The target is a nuclear transport factor 2 family protein from Paraburkholderia.

Target sequence: MSLPENGSVEFALTLLLNRFFVYLDDRKYDELIRLFAANGVWHRQGVTLEGPAKILDALQARPADLTTRHLLTNVVPVVESADSVQAVMYITVFADNGPQQPSPLPMALPLQVGVYRARFVLIDEWRIAELRGDPTFRRADR

Starting nanobody, numbered sequentially along the chain: DVQLQESGGGLVQAGGSLRLSCAASGSIDSFLAIGWWRQAPGKEREFVARIFRNGKIELADSVKGRFTISIDSAENTLALQMNRLKPEDTAVYYCFAVGARRYWGQGTQVTVSS

Computed backbone of the complex, before any changes:
């Protein structure tokens, strides 16, 4: 069975977002920043990161012993124009850190579950123009 | 990959009508927008009409009241009904869609004689 040809915007945006979070979790930051428009903005952890260079600098500061898995679900376009889409999605985040961690890591509750909002623009291909994540649930400290 | 193929172009007298069709290899309903652009000799491509998947329609001012854009979901085709044609409407007409990327047809010639 051959895979169907899919020209839908939903397919392209979902694939882009899947790549984004895989690159984030795998620390493939050079690949990640190419998913942004040249003037793309990421509102991350209370800081506005304007452009790929500032995004890269912020991501390179992530702790070296941090392991994350961002699970993407519920991607829904909410505003559409001829060459721009705004979408919402849910992100479930598992995170763990510490020296000499076992493999596999022990299962714990997700660090957080939240809503991401993104605006995409179509240039030569779809790029992230604006990104913001807002936690809904956060794991308690104890 | 998605392919767009126009048909229905030709020669028509001023004041006449012509109906263009565009067939798509993928589902038309999956595009964010689909429509028509045209290019007259020696000029840049210009927007003619488009329909968004939410049903919103946009027409260039130069064709309002004369051109109608529609989708036939059963045939998976886009149509442009062109009435009261003028020599200024002479151009190559391109089907154009926005989905996973921008898609263009090869174009169909419309010539309006005086």
């Amino acid at each position: 069975m051959s895979l169907p040809e899919n020209g839908s915007v939903e397919f392209a945006l979902t694939l882009l977002l899947n790549r984004f979070f895989v690159y984030l979790d795998d620390r493939k930051y050079d690949e990640l920043i190419r998913l942004f428009a040249a003037n793309g903005v990421w509102h991350r952890q209370g800081v506005t990161l304007e452009g790929p260079a500032k995004i890269l600098d912020a991501l390179q500061a992530r702790p070296a012993d941090l392991t994350t898995r961002h699970l993407l679900t519920n991607v829904v376009p909410v505003v559409e124009s001829a060459d721009s889409v705004q979408a919402v999605m849910y992100i479930t985040v598992f995170a763990d850190n510490g020296p000499q961690q076992p493999s596999p890591l022990p299962m714990a509750l997700p660090l957080q579950v939240g809503v991401y909002r993104a605006r995409f623009v179509l240039i030569d291909e779809w790029r992230i123009a604006e990104l913001r994540g807002d936690p809904t649930f956060r794991r308690a400290d104890r | 990959d998605v392919q767009l193929q126009e048909s229905g172009g030709g020669l028509v007298q001023a004041g006449g009508s012509l109906r263009l069709s565009c067939a798509a290899s993928g589902s038309i309903d999956s595009f964010l927008a689909i429509g028509w652009w045209r290019q007259a000799p020696g000029k840049e491509r210009e927007f003619v009409a488009r329909i968004f998947r939410n049903g919103k329609i946009e027409l260039a001012d130069s064709v309002k009241g004369r051109f109608t854009i529609s989708i036939d979901s059963a045939e998976n085709t886009l149509a442009l009904q062109m009435n009261r044609l003028k020599p200024e409407d002479t151009a190559v007409y391109y089907c154009f869609a926005v989905g996973a990327r921008r898609y263009w047809g090869q174009g169909t010639q419309v010539t309006v004689s005086s």

All structures and binding outcomes here are computed predictions rather than measurements.

## Design 1: G99F and R101K

For G99F with R101K, both in CDR3, predicted binding to the target is much lower. The backbone of G99 forms a hydrogen bond with target W126. F99 loses that bond and rests against target G7 and S8, while K101, like the arginine, only grazes the target. The nanobody moves, and its L32 leaves target V85, suggesting that the ring needs more room than the site offers. The starting nanobody remains the parent sequence.

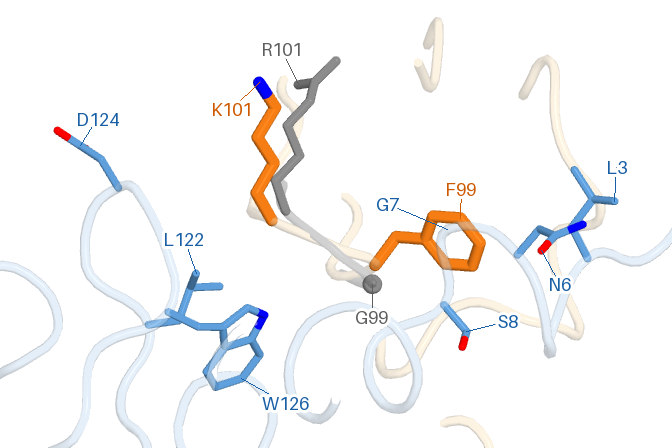
G99F and R101K near target G7, S8, L122 and W126, with old side chains gray, new ones orange and target residues blue. In every panel, a dashed line is a polar contact in that particular model; only those that persist from model to model count as bonds in the text.

## Design 2: F52V and Y103P

Judged against the parent sequence, F52V with Y103P confers greatly diminished predicted binding. In the parent, F52 of CDR2 covers target S81 and A82, and Y103 of CDR3 brushes target G7. The variant cannot be placed reliably on the target. Valine may be too short, or proline may distort the base of CDR3.

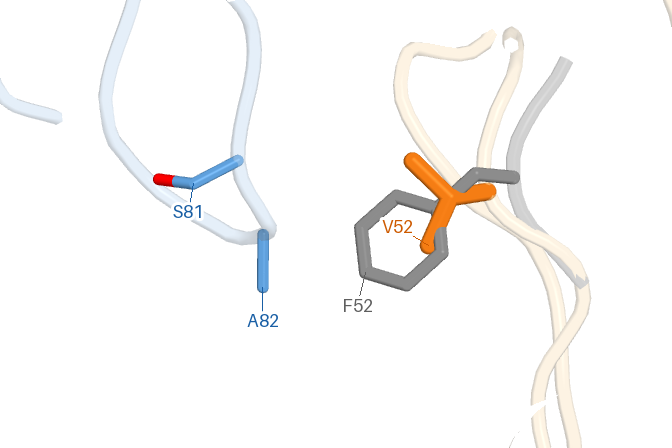
F52V beside target S81 and A82, with the variant overlaid on the parent's pose.

## Design 3: L32F and V98S

Predicted affinity after L32F and V98S stands far below that of the parent sequence. L32, in CDR1, nestles against target E80, V85 and W126, while V98 in CDR3 lies at the edge of target A82, L122 and W126. No dependable complex emerges. A rigid ring may fit the leucine's niche poorly, and serine removes nonpolar surface nearby.

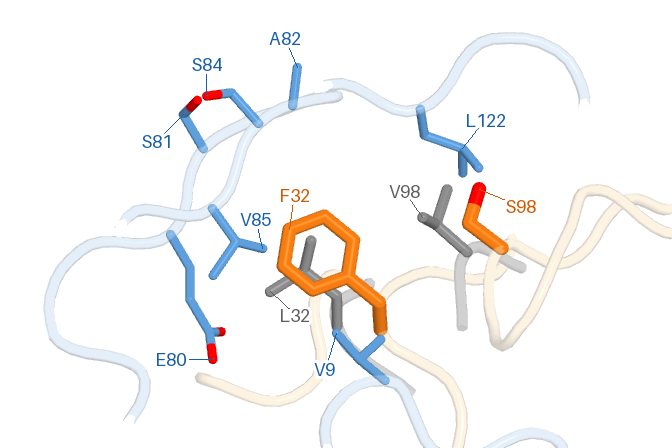
L32F and V98S with target E80, A82, V85 and L122.

## Design 4: F31S and R102E

Against the target, the F31S and R102E variant is predicted to perform far worse than the parent sequence. F31 in CDR1 only skims target G7, but R102 in CDR3 lies along target L122 and hydrogen bonds to the backbone of L122 and I123. The variant's binding mode is uncertain. Glutamate cannot donate those bonds and may be repelled by target D83 and D124, though losing F31 could also unsettle CDR1.

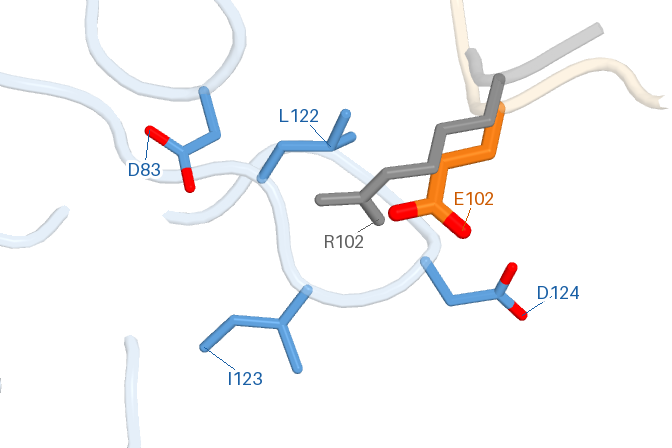
R102E near target D83, L122, I123 and D124.

## Design 5: L32K and R53G

Introducing L32K and R53G into the binder sharply lowers its predicted affinity. Lysine brings a charge to the spot where L32 meets target V85 and W126. Glycine removes the CDR2 side chain that forms salt bridges with target E10 and E80. Either change could explain why the variant finds no convincing position on the target.

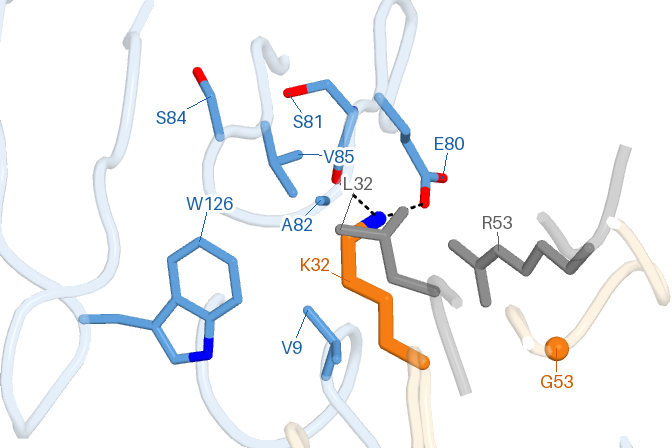
L32K and R53G with target E80, V85 and W126.

## Design 6: F31L and G99H

In the presence of F31L and G99H, predicted binding appears greatly diminished. The parent's F31 has little contact with the target, whereas G99 comes close enough to bond to target W126 through its backbone. No trustworthy arrangement is found for the variant. As in design 1, a ring at position 99 may cause crowding, although F31L could contribute.

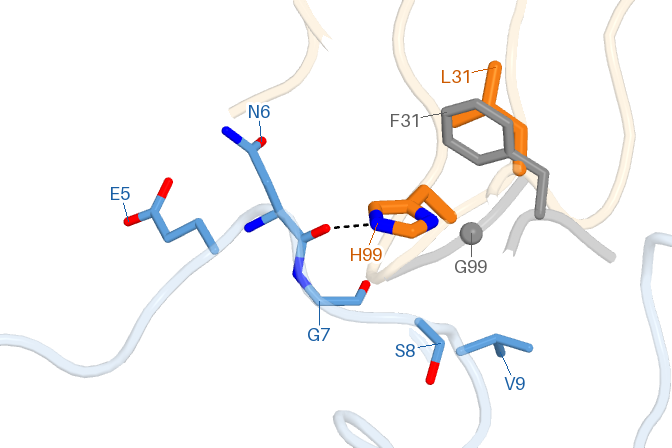
G99H and F31L beside target residues E5 through V9.

## Design 7: S30L and G99S

For S30L with G99S, predicted binding to the target is lower. S30 in CDR1 sits against target S8, whereas L30 only brushes S8 and V9. S99 keeps the backbone bond to target W126, so a small side chain seems easier to accommodate than a ring. However, binder L32 slides from target E80 and V85 toward V79 and A82, and binder R53 loses its salt bridge to E80, which may outweigh the retained bond.

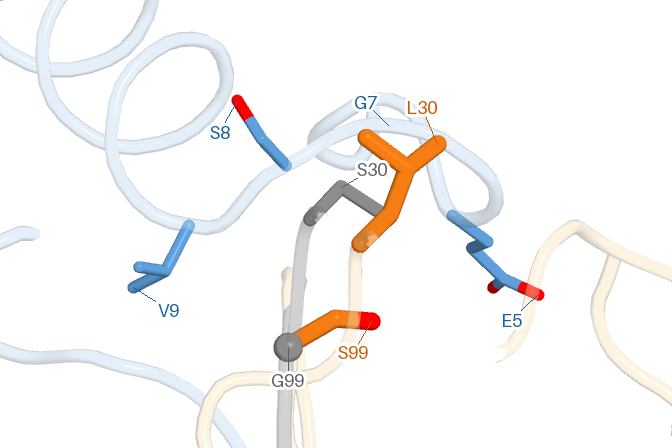
G99S and S30L near target E5, G7, S8 and V9.

## Design 8: D29H and F52L

Judged against the parent sequence, D29H with F52L confers improved predicted binding. Position 29 in CDR1 has no lasting contact with the target before or after. L52 gives up target S81 but keeps A82, which binder A33 and R50 now also touch. Binder D1 no longer lies near the like-charged target E5, although binder S30 leaves target S8.

The smaller leucine may let its neighbors close around A82, and removing an aspartate may suit this acidic surface. The two effects cannot be separated, and both mutations enter the parent sequence.

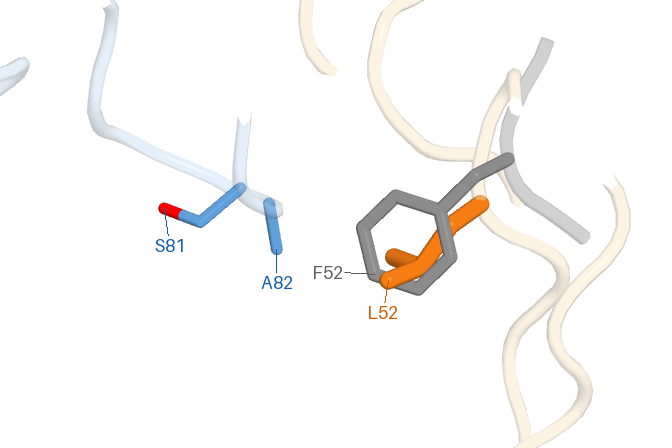
F52L beside target S81 and A82.

## Design 9: R102G and Y103F

Predicted affinity after R102G and Y103F stands below that of the parent sequence. In this parent, R102 forms a salt bridge with target D83 as well as bonding to and lying against L122. G102 offers only a backbone hydrogen bond to target D124, and F103 loses the tyrosine's light touch on target N6 and G7. The nanobody repositions, with L32 leaving target E80 and V85, which suggests that the arginine helps anchor it.

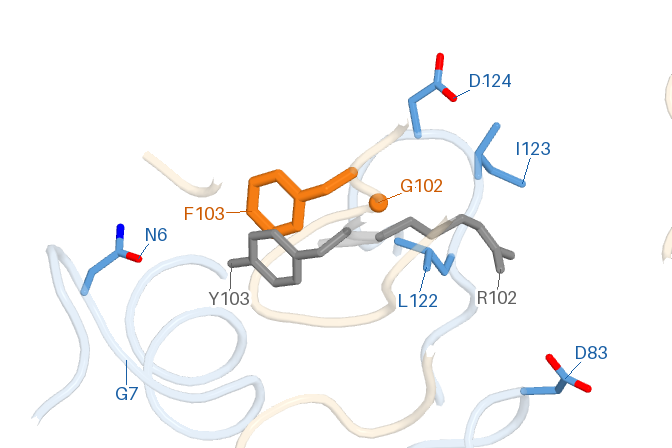
R102G and Y103F with target N6, G7, D83, L122 and D124.

## Design 10: A33V and L52K

Against the target, the A33V and L52K variant is predicted to perform worse than the parent sequence. V33 in CDR1 still touches target A82, but K52 makes no lasting contact. Binder R50 also loses A82, and binder L32 again slips off target E80 and V85. The methyl group of A82 is probably a better partner for leucine than for charged lysine, though the larger valine may also disturb the fit.

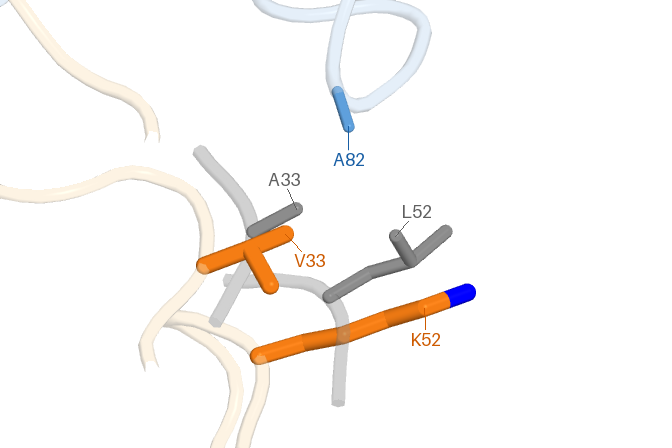
A33V and L52K around target A82.

## Design 11: R50N and R53K

Introducing R50N and R53K into CDR2 lowers the binder's predicted affinity. The shorter N50 hardly reaches target A82, and K53 keeps the salt bridge to target E10 but loses the one to E80. Binder V98 also loses contact with target L122. Charge alone seems insufficient at position 53, where arginine's broad guanidinium group can span both glutamates, but R50N may share the cost.

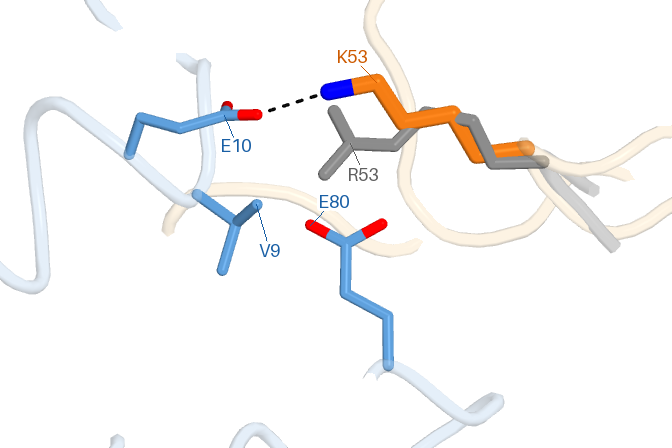
R53K near target V9, E10 and E80.

## Design 12: R50K and Y103R

In the presence of R50K and Y103R, predicted binding appears greatly diminished. K50 maintains contact with target A82, and R103 replaces the tyrosine's faint contacts with a salt bridge to target E5. Meanwhile, binder L32 leaves target E80 and V85, and binder A33 loses A82. A new charge pair at the edge apparently cannot make up for disturbed packing at the center.

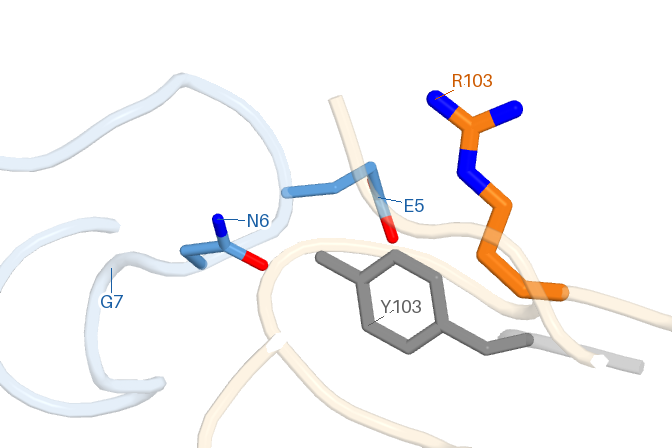
Y103R beside target E5, N6 and G7.

## Design 13: L52I and R101S

For L52I with R101S, predicted binding to the target is higher. I52 touches target S81 as well as A82, while S101, like the arginine, only grazes target L122 and W126. Binder L32 adds A82 to its contacts, and binder N54 gains a hydrogen bond to the backbone of target E80.

Isoleucine branches closer to the backbone than leucine and may fit this target loop more snugly. Trimming a long, little-used arginine could also help CDR3 settle. Both mutations are carried into the new parent sequence.

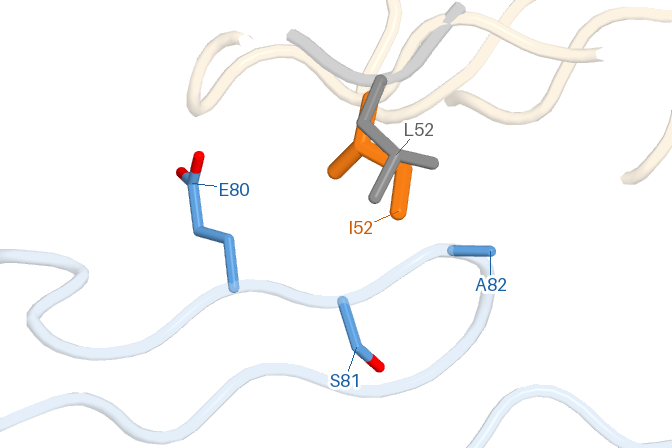
L52I with target E80, S81 and A82.

## Design 14: S27N and S30N

Judged against the parent sequence, S27N with S30N confers essentially no change in predicted binding. Position 27 bonds to target E5 through its backbone, which asparagine does as readily as serine. Position 30 only brushes E5 in either form. This edge of CDR1 seems to tolerate modest polar swaps, and the parent keeps its serines.

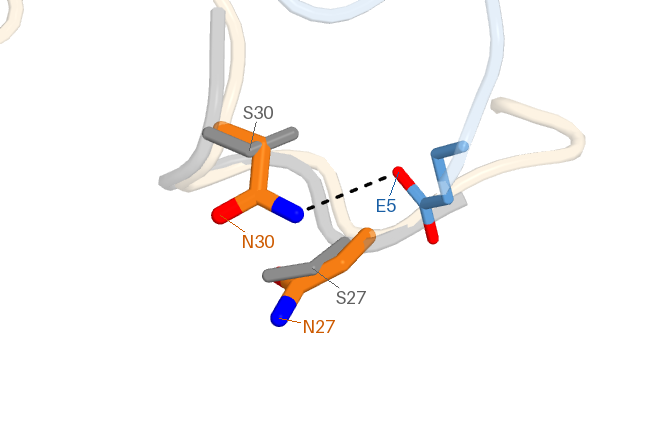
S30N and S27N near target E5.

## Design 15: G99F and S101K

Predicted affinity after G99F and S101K stands far below that of the parent sequence. F99 retains the backbone bond to target W126 and presses against S8, and K101 reaches target E125. The nanobody changes position, however, pulling L32 away from target E80, S81 and V85. Keeping the W126 bond seems not to be enough when the rest of the binder is displaced.

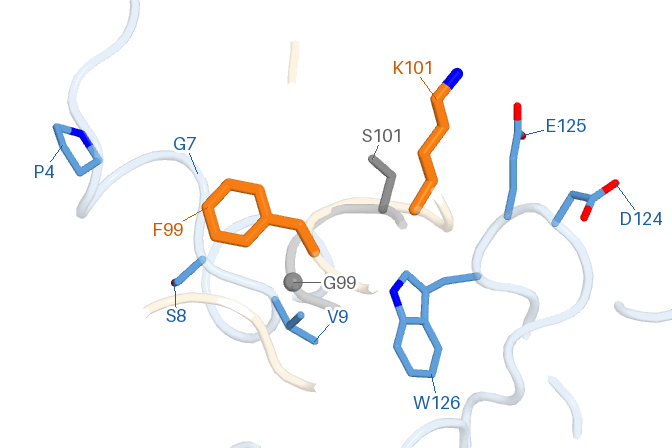
G99F and S101K with target S8, D124, E125 and W126.

## Design 16: L32E and R102Y

Against the target, the L32E and R102Y variant is predicted to perform far worse than the parent sequence. L32 is by now cradled by target E80, S81, A82, V85 and W126, and R102 bonds to the backbone of target L122 and I123. The variant yields no reliable complex. A carboxylate beside E80 and the nonpolar V85 is probably costly, and the arginine is lost too.

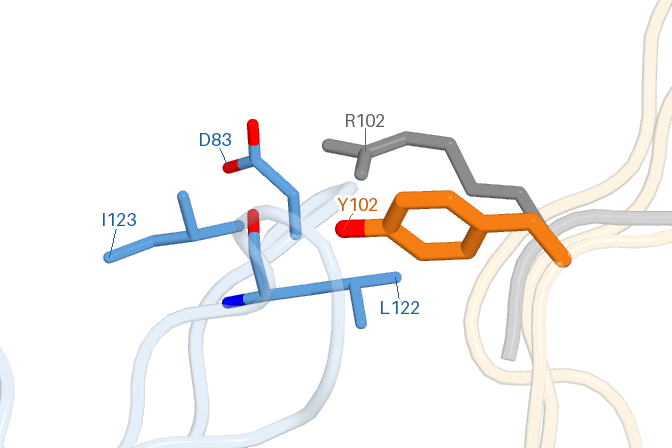
R102Y near target D83, L122 and I123, with the variant overlaid on the parent's pose.

## Design 17: V98I and G99F

Introducing V98I and G99F into the binder sharply lowers its predicted affinity. I98 makes firmer contact with target L122 than valine does, but F99 exchanges the backbone bond to target W126 for contact with G7 and S8. G99F accompanies a large drop here even without a lysine at position 101, which points toward the ring as the cause, although it is never tested alone.

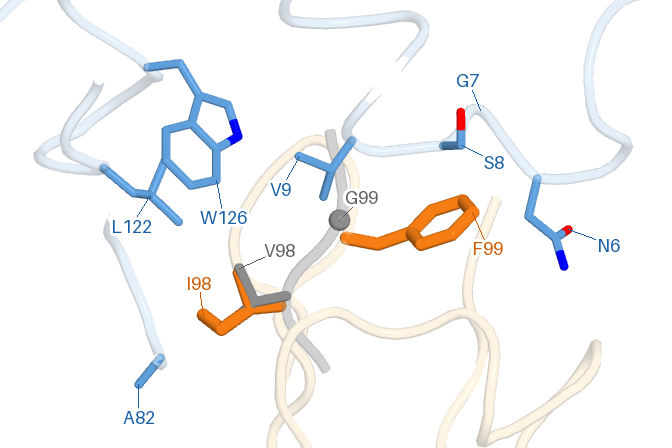
G99F and V98I with target G7, S8, L122 and W126.

## Design 18: R102Y and Y103T

In the presence of R102Y and Y103T, predicted binding appears diminished. Y102 still lies against target L122 and hydrogen bonds to D83, but it lacks the arginine's charge and its bonds to the backbone of target L122 and I123. T103 loses a faint contact with target G7. Tyrosine seems only a partial substitute for R102. The milder drop also hints that L32E accounts for much of the loss in design 16.

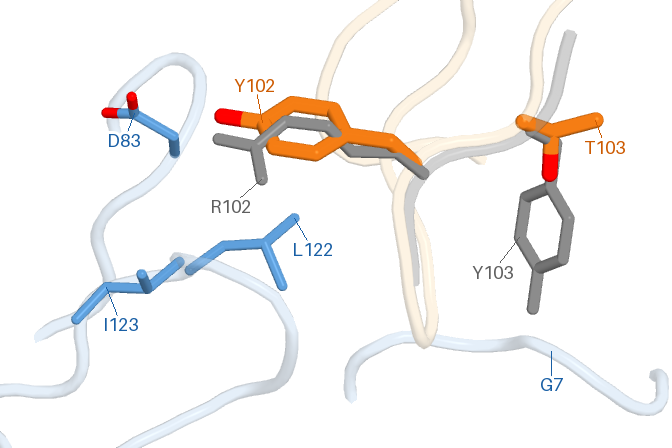
R102Y and Y103T with target G7, D83, L122 and I123.

## What the target favors

Design 13 is the best overall, carrying D29H, F52I and R101S. It is predicted to bind better than the starting nanobody, and its modelled interface is moderately confident.

Final sequence: DVQLQESGGGLVQAGGSLRLSCAASGSIHSFLAIGWWRQAPGKEREFVARIIRNGKIELADSVKGRFTISIDSAENTLALQMNRLKPEDTAVYYCFAVGASRYWGQGTQVTVSS

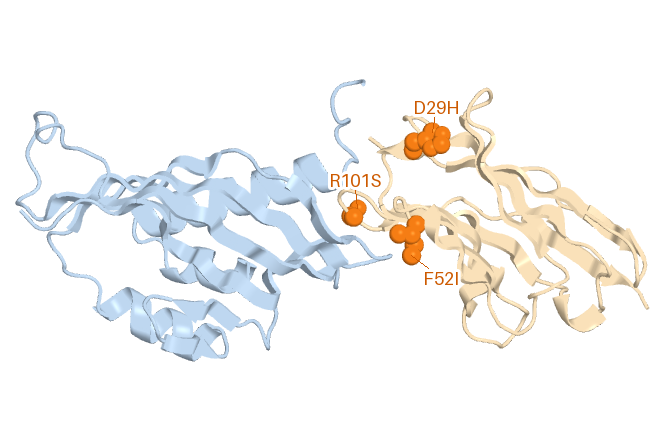
The final complex, with the target pale blue, the binder pale orange and side chains that differ from the start as orange spheres.

Because the mutations come in pairs, preferences at single positions are inferences. The predictions favor leucine at binder position 32, seated against target E80, V85 and W126. Every design that draws it away from V85 fares worse. Beside it, they favor a medium-sized aliphatic residue at 52, best of all isoleucine, which joins binder A33 and R50 around target A82.

On the polar side, the predictions favor arginine at 53 to bridge target E10 and E80, supported by binder N54 bonding to the E80 backbone. They also favor arginine at 102, against target L122 and bonded to the backbone there. In CDR3, glycine at 99 and alanine at 100 appear to let the binder's backbone approach target W126 and G7. Peripheral positions 27, 29, 30 and 101 can accept polar substitutions.

The changes to avoid, by these predictions, are rings at 99, charged or aromatic residues at 32, lysine at 52, replacement of R53 or R102, and new contacts at the rim that come at the expense of the central packing.